# Interface edits in a minibinder against an Archaeoglobi hydrogenase chaperone

The target is a HypC/HybG/HupF family hydrogenase formation chaperone from Archaeoglobi, and the sequence used may be one domain of it.

Target sequence: MCWGVPAVVREIEGEFAEIDYGDGVPRKVIIGIAEERLKRGDLVIVHAGVVISKLSYEDASKTAEMLRDIAATAGEASELLEHYERILRLSNDLGDRE

Starting binder, 84 residues: SKSLRELLEEAPESKEAVFEFLKALEEKFKEKGLFENPNYALTFKLIASILIDVYKKKGEEKLREVIKIMKKYIREFIEKILNQ

A model of the two together, with the target as the first chain:
């Protein structure tokens, strides 16, 4: 089973995308989904240098909500929560430009 | 065998119950073809990773509390899948 990692689209050029995992470092990946148009600010799932799916902002937000509830209950924040919060914030910032 | 909803109503209370829960959840995901969707595969990975991490760091009592939260999220997720 292939596991992907959520990221944010910064730029699109042809069959390539520049994505950001929320750390401010853009990385070039191949767009592996043919029927979904990607744009700046979109959330995606990346595996092995390939965008393999689009991830809805709503779904990512619900995951972050769950992770926040878990962090409050467990008494500590997790790297997963920090990752989701960064990509959601970046998605909002980039999506406001178009 | 149990439906995804029935599986979610059970709360693991021990280390062994967590493994049995994850195995049952994995089997149900396979049965319904859910691993073919990268979003659903990611959901399963998140569930497994969180449960294992909490078990290692916080013990069984905290794990049960976390499982209640996760079951709410999983239930909403499953209802979304079934209504599409």
């Amino acid at each position: 089973m292939c596991w992907g990692v959520p990221a944010v689209v910064r730029e699109i050029e042809g069959e390539f995308a520049e994505i950001d995992y929320g750390d401010g470092v853009p990385r070039k990946v191949i767009i592996g989904i043919a029927e979904e148009r990607l744009k700046r600010g979109d959330l995606v799932i990346v595996h092995a240098g390939v965008v393999i799916s689009k991830l809805s902002y709503e779904d990512a937000s619900k995951t972050a909500e769950m992770l926040r509830d878990i962090a409050a209950t467990a008494g500590e924040a997790s790297e997963l929560l920090e990752h989701y919060e960064r990509i959601l914030r970046l998605s909002n910032d980039l999506g406001d430009r178009e | 065998s149990k439906s995804l909803r029935e599986l979610l109503e059970e709360a693991p209370e021990s280390k062994e119950a967590v493994f049995e829960f994850l195995k049952a959840l994995e089997e149900k995901f396979k049965e319904k073809g859910l691993f073919e969707n990268p979003n659903y595969a990611l959901t399963f990975k998140l569930i497994a990773s969180i449960l294992i991490d909490v078990y290692k760091k916080k013990g069984e009592e905290k794990l049960r509390e976390v499982i209640k939260i996760m079951k709410k999220y999983i239930r909403e997720f499953i209802e979304k899948i079934l209504n599409q």

The site spans the target's N-terminal loop around Trp3, strand residues including Pro6, Ile45, Ile52 and Ser53, and a helical surface bearing Met66, Ile70, Leu80 and Tyr84. Acidic Asp59 and Glu76 accompany these largely nonpolar groups. The binder meets the site mainly through helices 3 and 4. All structures here are modeled, so every effect on binding is a prediction rather than a measurement.

## 1. Lys45→Val/Lys58→Tyr

Lys45→Val/Lys58→Tyr reduces predicted binding relative to the starting design, which remains the running best. In helix 3, Val45 rests against target Trp3 as the lysine does. Tyr58 stays beside target Glu76 but gives up the lysine's packing and backbone hydrogen bond with target Ala74. That loss is a plausible cause, although the pair does not isolate it.

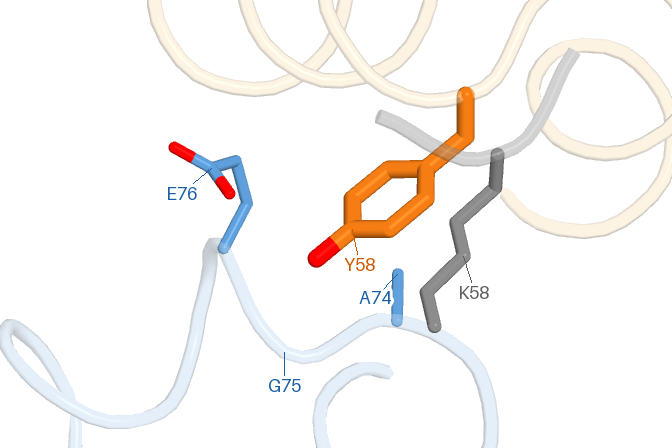
Lys58→Tyr beside target Ala74, Gly75 and Glu76, with the old side chain in gray, the new one in orange and target residues in blue. Here and below, any dashes link polar atoms that lie close in one sampled model; the discussion ignores those that don't recur across predictions.

## 2. Met70→Tyr/Lys80→Leu

With Met70→Tyr/Lys80→Leu, computed binding goes down sharply. In the starting helix 4, Met70 grazes target Met66 and Ile70, and Lys80 forms a salt bridge with target Asp59. Leucine cannot supply that charge, and a rigid tyrosine may fit poorly in place of flexible methionine. The variant cannot be placed reliably on the target, so its contacts are unknown.

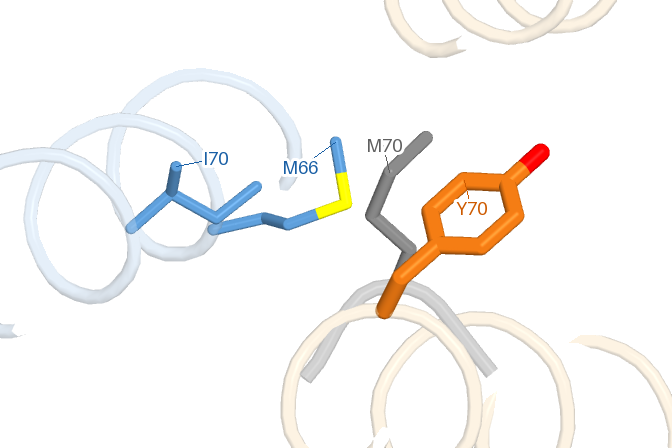
Met70→Tyr near target Met66 and Ile70.

## 3. Leu42→Ala/Lys62→Tyr

Leu42→Ala/Lys62→Tyr scores far below the running best. Leu42 in helix 3 covers target Pro6 and Ile45, whereas alanine only just reaches Ile45. In helix 4, Tyr62 loses the lysine's hydrogen bond to the target Thr73 backbone and merely brushes Thr73 and Ala74.

Other contacts also disappear, including the salt bridge from binder Lys57 to target Glu76. Uncovering the nonpolar strand patch probably contributes to the decline.

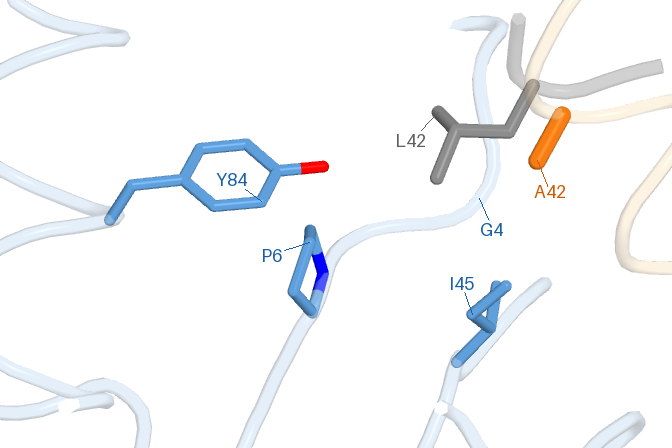
Leu42→Ala with target Gly4, Pro6, Ile45 and Tyr84.

## 4. Lys62→Ile/Tyr73→Phe

Lys62→Ile/Tyr73→Phe improves predicted binding, and both helix 4 edits pass into the new running best. Binder Tyr73 lies against target Lys62 and Met66, while Phe73 keeps only Met66, which binder Met70 now also engages. Ile62 lacks the backbone hydrogen bond to target Thr73 and makes little contact.

Removing a hydroxyl may suit the nonpolar surroundings of target Met66. However, the binder also loses the Lys57 salt bridge and further packing against target Thr73, so the contacts do not fully explain the gain.

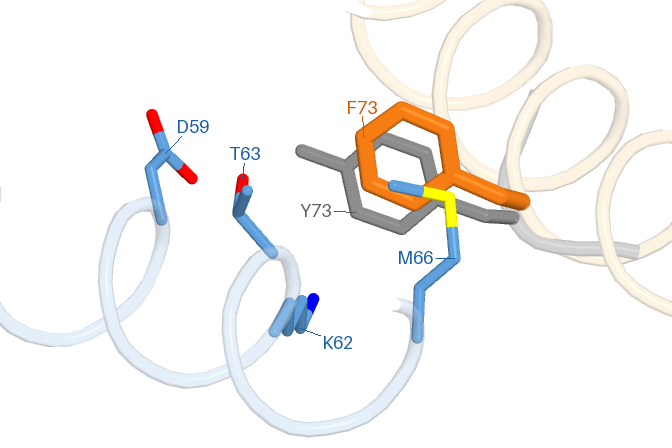
Tyr73→Phe among target Asp59, Lys62, Thr63 and Met66.

## 5. Asn39→Tyr/Phe44→Thr

After Asn39→Tyr/Phe44→Thr, predicted binding is greatly reduced. The amide of Asn39 in helix 3 hydrogen-bonds to target Ser53 and the Lys54 backbone. Tyrosine exchanges these bonds for packing against target Ile45, Leu55 and Asp59, while Thr44 loses a faint contact with target Trp3. The ring's packing may be a poor substitute for directional bonds to the strand.

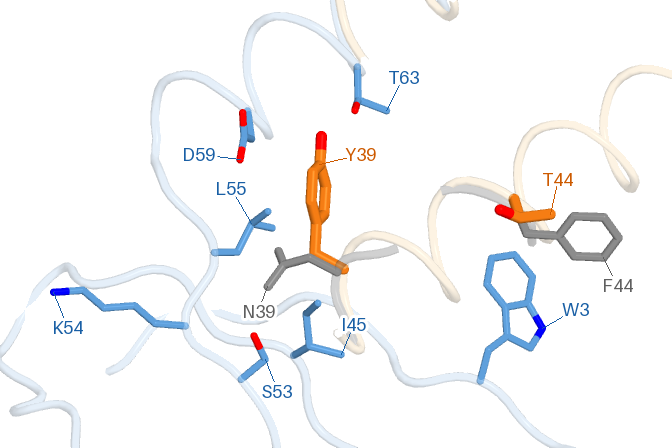
Asn39→Tyr/Phe44→Thr with target Trp3, Ile45, Ser53, Lys54, Leu55 and Asp59.

## 6. Lys58→Tyr/Phe73→Val

Lys58→Tyr/Phe73→Val sends computed binding down steeply. Lys58 hydrogen-bonds to the target Ala74 backbone and pairs its charge with Glu76, whereas neutral Tyr58 offers only a hydrogen bond to Glu76. The smaller Val73 leaves target Met66 for Asp69, a less suitable partner for a nonpolar group.

The binder also shifts on the target, and Asn39 loses its hydrogen bonds to the strand. Either edit could drive this rearrangement.

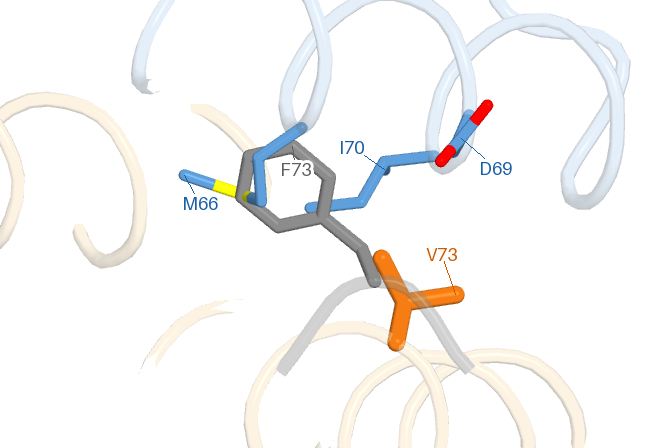
Phe73→Val near target Met66, Asp69 and Ile70, with the old binder superimposed on the new pose.

## 7. Tyr40→Lys/Lys58→Tyr

The Tyr40→Lys/Lys58→Tyr variant scores far below the running best. Position 40 in helix 3 has no persistent target contact with either side chain. Tyr58 lies against target Ala74 and hydrogen-bonds to Glu76, but the salt bridge and backbone bond are gone and the binder moves. Every variant containing Tyr58 so far fares worse, which suggests a preference for lysine, though a second edit is always present.

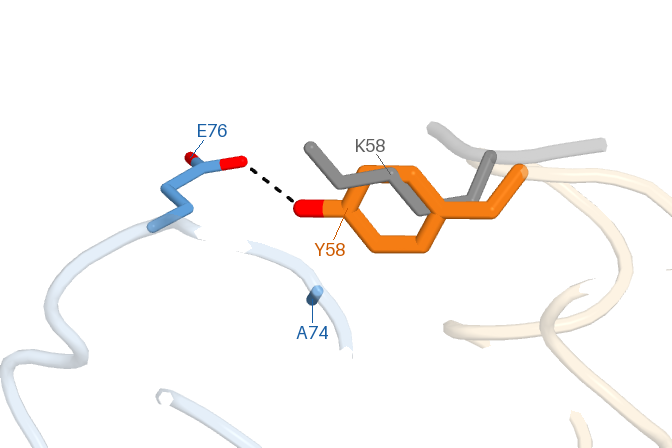
Lys58→Tyr beside target Ala74 and Glu76.

## 8. Pro12→Val/Leu22→Ile

With Pro12→Val/Leu22→Ile, computed binding goes up, and this variant becomes the running best. The positions lie in helices 1 and 2, respectively, and neither holds a lasting target contact before or after editing.

Elsewhere, binder Val54 and Lys58 gain packing against target Glu76, and binder Ile69 regains target Thr73, while binder Ile50 loses target Leu67. The benefit appears indirect, perhaps arising from altered packing among the binder's own helices, and cannot be assigned to one edit.

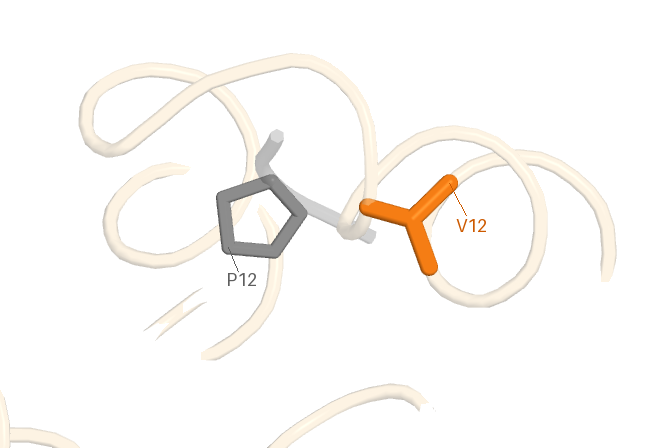
Pro12→Val, with the old binder superimposed on the new pose and no target residue near enough to draw.

## 9. Pro38→Met/Ala41→Tyr

Pro38→Met/Ala41→Tyr strongly reduces predicted binding. Met38 keeps the proline's contacts with target Ile52 and Ser53 and adds Trp3, which both alanine and tyrosine touch from position 41. Farther along helix 3, binder Leu42, Leu46 and Ile50 lose target Pro6, Tyr84 and Leu80, respectively. Added bulk near target Trp3 may keep the rest of the helix from settling onto the surface.

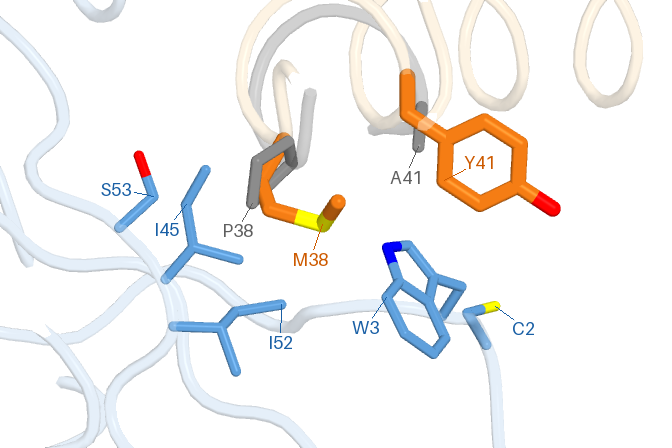
Pro38→Met/Ala41→Tyr with target Cys2, Trp3, Ile45, Ile52 and Ser53.

## 10. Leu46→Ser/Ile69→Val

Predicted binding is essentially unchanged by Leu46→Ser/Ile69→Val, and the edits are not kept. Leu46 in helix 3 contacts target Thr63 and Tyr84, while the small, polar serine only skims Leu80 and Tyr84. Val69 in helix 4 retains target Asp69 and Ile70 but loses Thr73.

New contacts may compensate, as binder Leu42 reaches target Leu55 and binder Val66 reaches target Thr73.

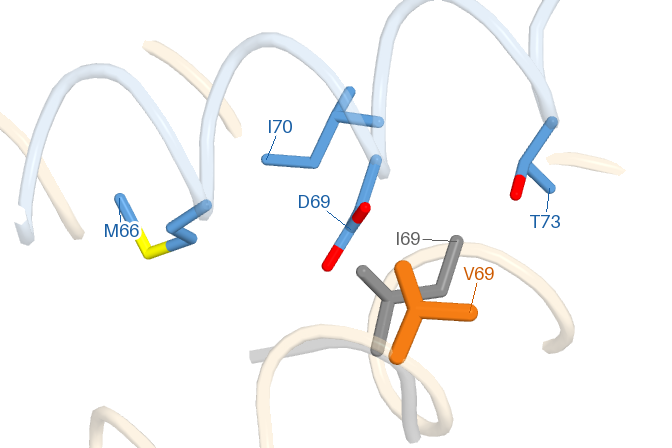
Ile69→Val beside target Met66, Asp69, Ile70 and Thr73.

## 11. Phe44→Leu/Ile62→Val

Phe44→Leu/Ile62→Val scores about level with the running best, which stays in place. Leu44 gives up the phenylalanine's contact with target Trp3, and Val62, like isoleucine, hardly reaches target Ala74. Both positions appear peripheral. This tolerance also hints that losing Asn39 matters more than losing Phe44 in variant 5.

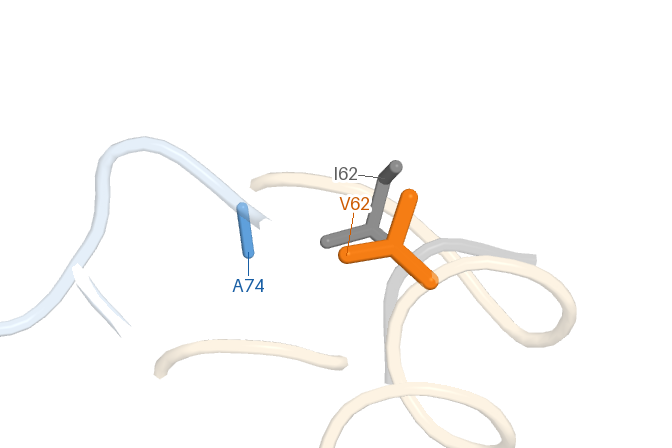
Ile62→Val near target Ala74.

## 12. Leu42→Asn/Lys45→Glu

For Leu42→Asn/Lys45→Glu, computed binding goes down by a wide margin. Asn42 hydrogen-bonds to the target Gly4 backbone and still meets Ile45, but loses Pro6. Glu45 contacts target Met1 instead of Trp3, and binder Leu46 and Ile50 lose target Tyr84 and Leu80.

A polar amide probably suits the nonpolar patch less well than leucine, consistent with the loss of coverage in variant 3. Glutamate may also be a poorer neighbor than lysine for the electron-rich tryptophan ring.

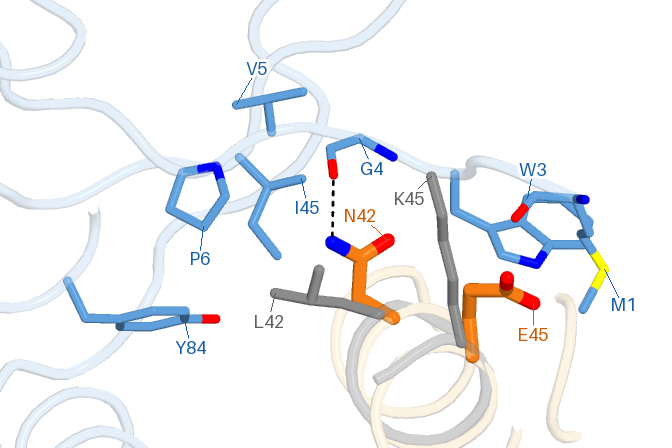
Leu42→Asn/Lys45→Glu with target Met1, Trp3, Gly4, Pro6 and Ile45.

## 13. Ile69→His/Phe73→Ile

Ile69→His/Phe73→Ile leaves predicted binding much reduced. In the running best, Ile69 contacts target Asp69, Ile70 and Thr73, and Phe73 covers target Thr63 and Met66. A more polar histidine and the loss of the phenyl ring could disrupt this packing between helices, but the variant's placement is too uncertain to confirm it.

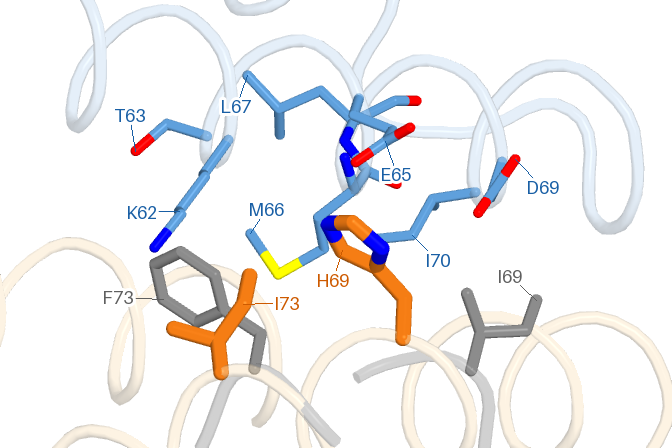
Ile69→His/Phe73→Ile near target Thr63, Met66, Asp69 and Ile70, with the variant overlaid on the earlier design's pose.

## 14. Lys58→Pro/Ile62→Leu

Lys58→Pro/Ile62→Leu scores far below the running best. No dependable bound arrangement emerges. Proline cannot reproduce the lysine's salt bridge to target Glu76 and, lacking a backbone amide hydrogen, may distort helix 3. Since Ile62 only brushes target Ala74, proline is the likelier cause, though it is not tested alone.

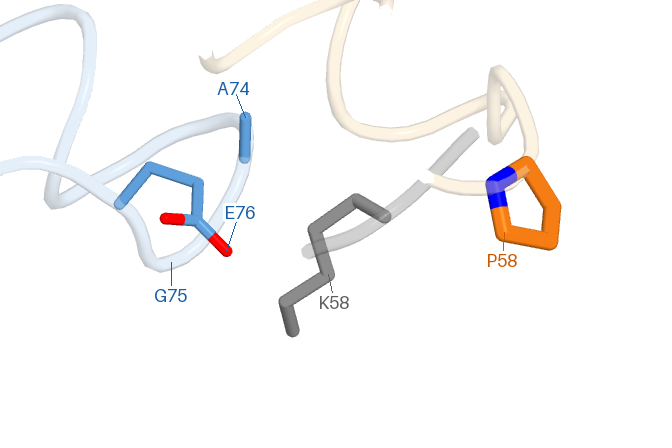
Lys58→Pro near target Ala74, Gly75 and Glu76, with the variant overlaid on the earlier design's pose.

## 15. Pro38→Met/Val66→Trp

Computed binding goes down sharply with Pro38→Met/Val66→Trp. Before editing, Pro38 sits against target Ile52 and Ser53, and Val66 in helix 4 against target Ile70. Both replacements are larger and may crowd these contacts. This remains an inference because the modeled complex is unreliable.

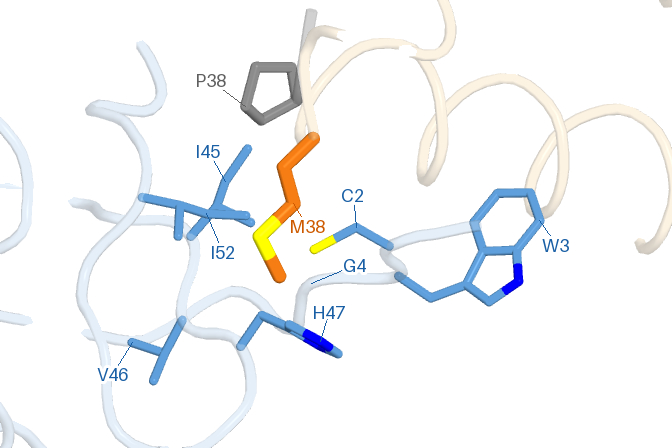
Pro38→Met near target Trp3, Ile45 and Ile52, with the variant overlaid on the earlier design's pose.

## 16. Pro38→Val/Leu46→Ile

Pro38→Val/Leu46→Ile leaves predicted binding about the same and is not carried forward. Val38 preserves the contacts with target Ile52 and Ser53 and adds Ile45. Ile46 keeps target Tyr84 and trades Thr63 for Leu80, which binder Ile50 releases. Nonpolar replacements of similar size appear to be tolerated here.

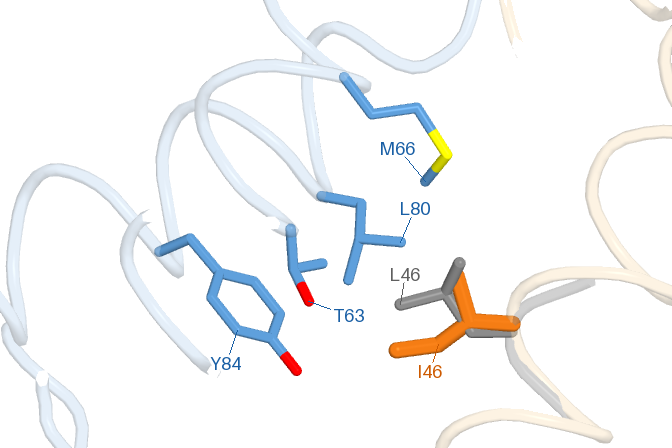
Leu46→Ile among target Thr63, Met66, Leu80 and Tyr84.

## Final design and interface preferences

The overall best is variant 8, which carries Pro12→Val/Leu22→Ile/Lys62→Ile/Tyr73→Phe. Its predicted binding is greatly improved over the start, and its interface is modeled with confidence.

Final sequence: SKSLRELLEEAVESKEAVFEFIKALEEKFKEKGLFENPNYALTFKLIASILIDVYKKKGEEILREVIKIMKKFIREFIEKILNQ

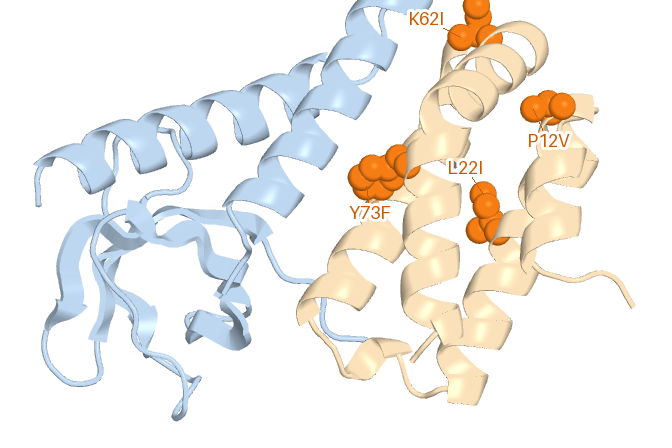
The final complex, with the target in pale blue, the binder in pale orange and side chains that differ from the start as orange spheres.

Because all edits come in pairs, preferences at single positions are inferred. On helix 3, the predictions favor a hydrogen-bonding Asn39 against target Ser53 and Lys54, a hydrophobic Leu42 over target Pro6 and Ile45, and a positive Lys58 beside target Glu76. They also favor compact residues at binder positions 38 and 41, with Lys45 retained against target Trp3.

On helix 4, they favor a nonpolar face of Val66, Ile69, Met70 and aromatic Phe73 over target Met66 and Ile70. Binder positions 44, 46 and 62 allow some variation, position 69 accepts valine, and edits away from the interface can help.

The predictions disfavor extra bulk at binder positions 38, 41, 66 and 70, a small or polar residue at 42, and branched aliphatic replacements for the ring at 73. They also argue against tyrosine in place of Asn39 or Lys58, and against proline at 58.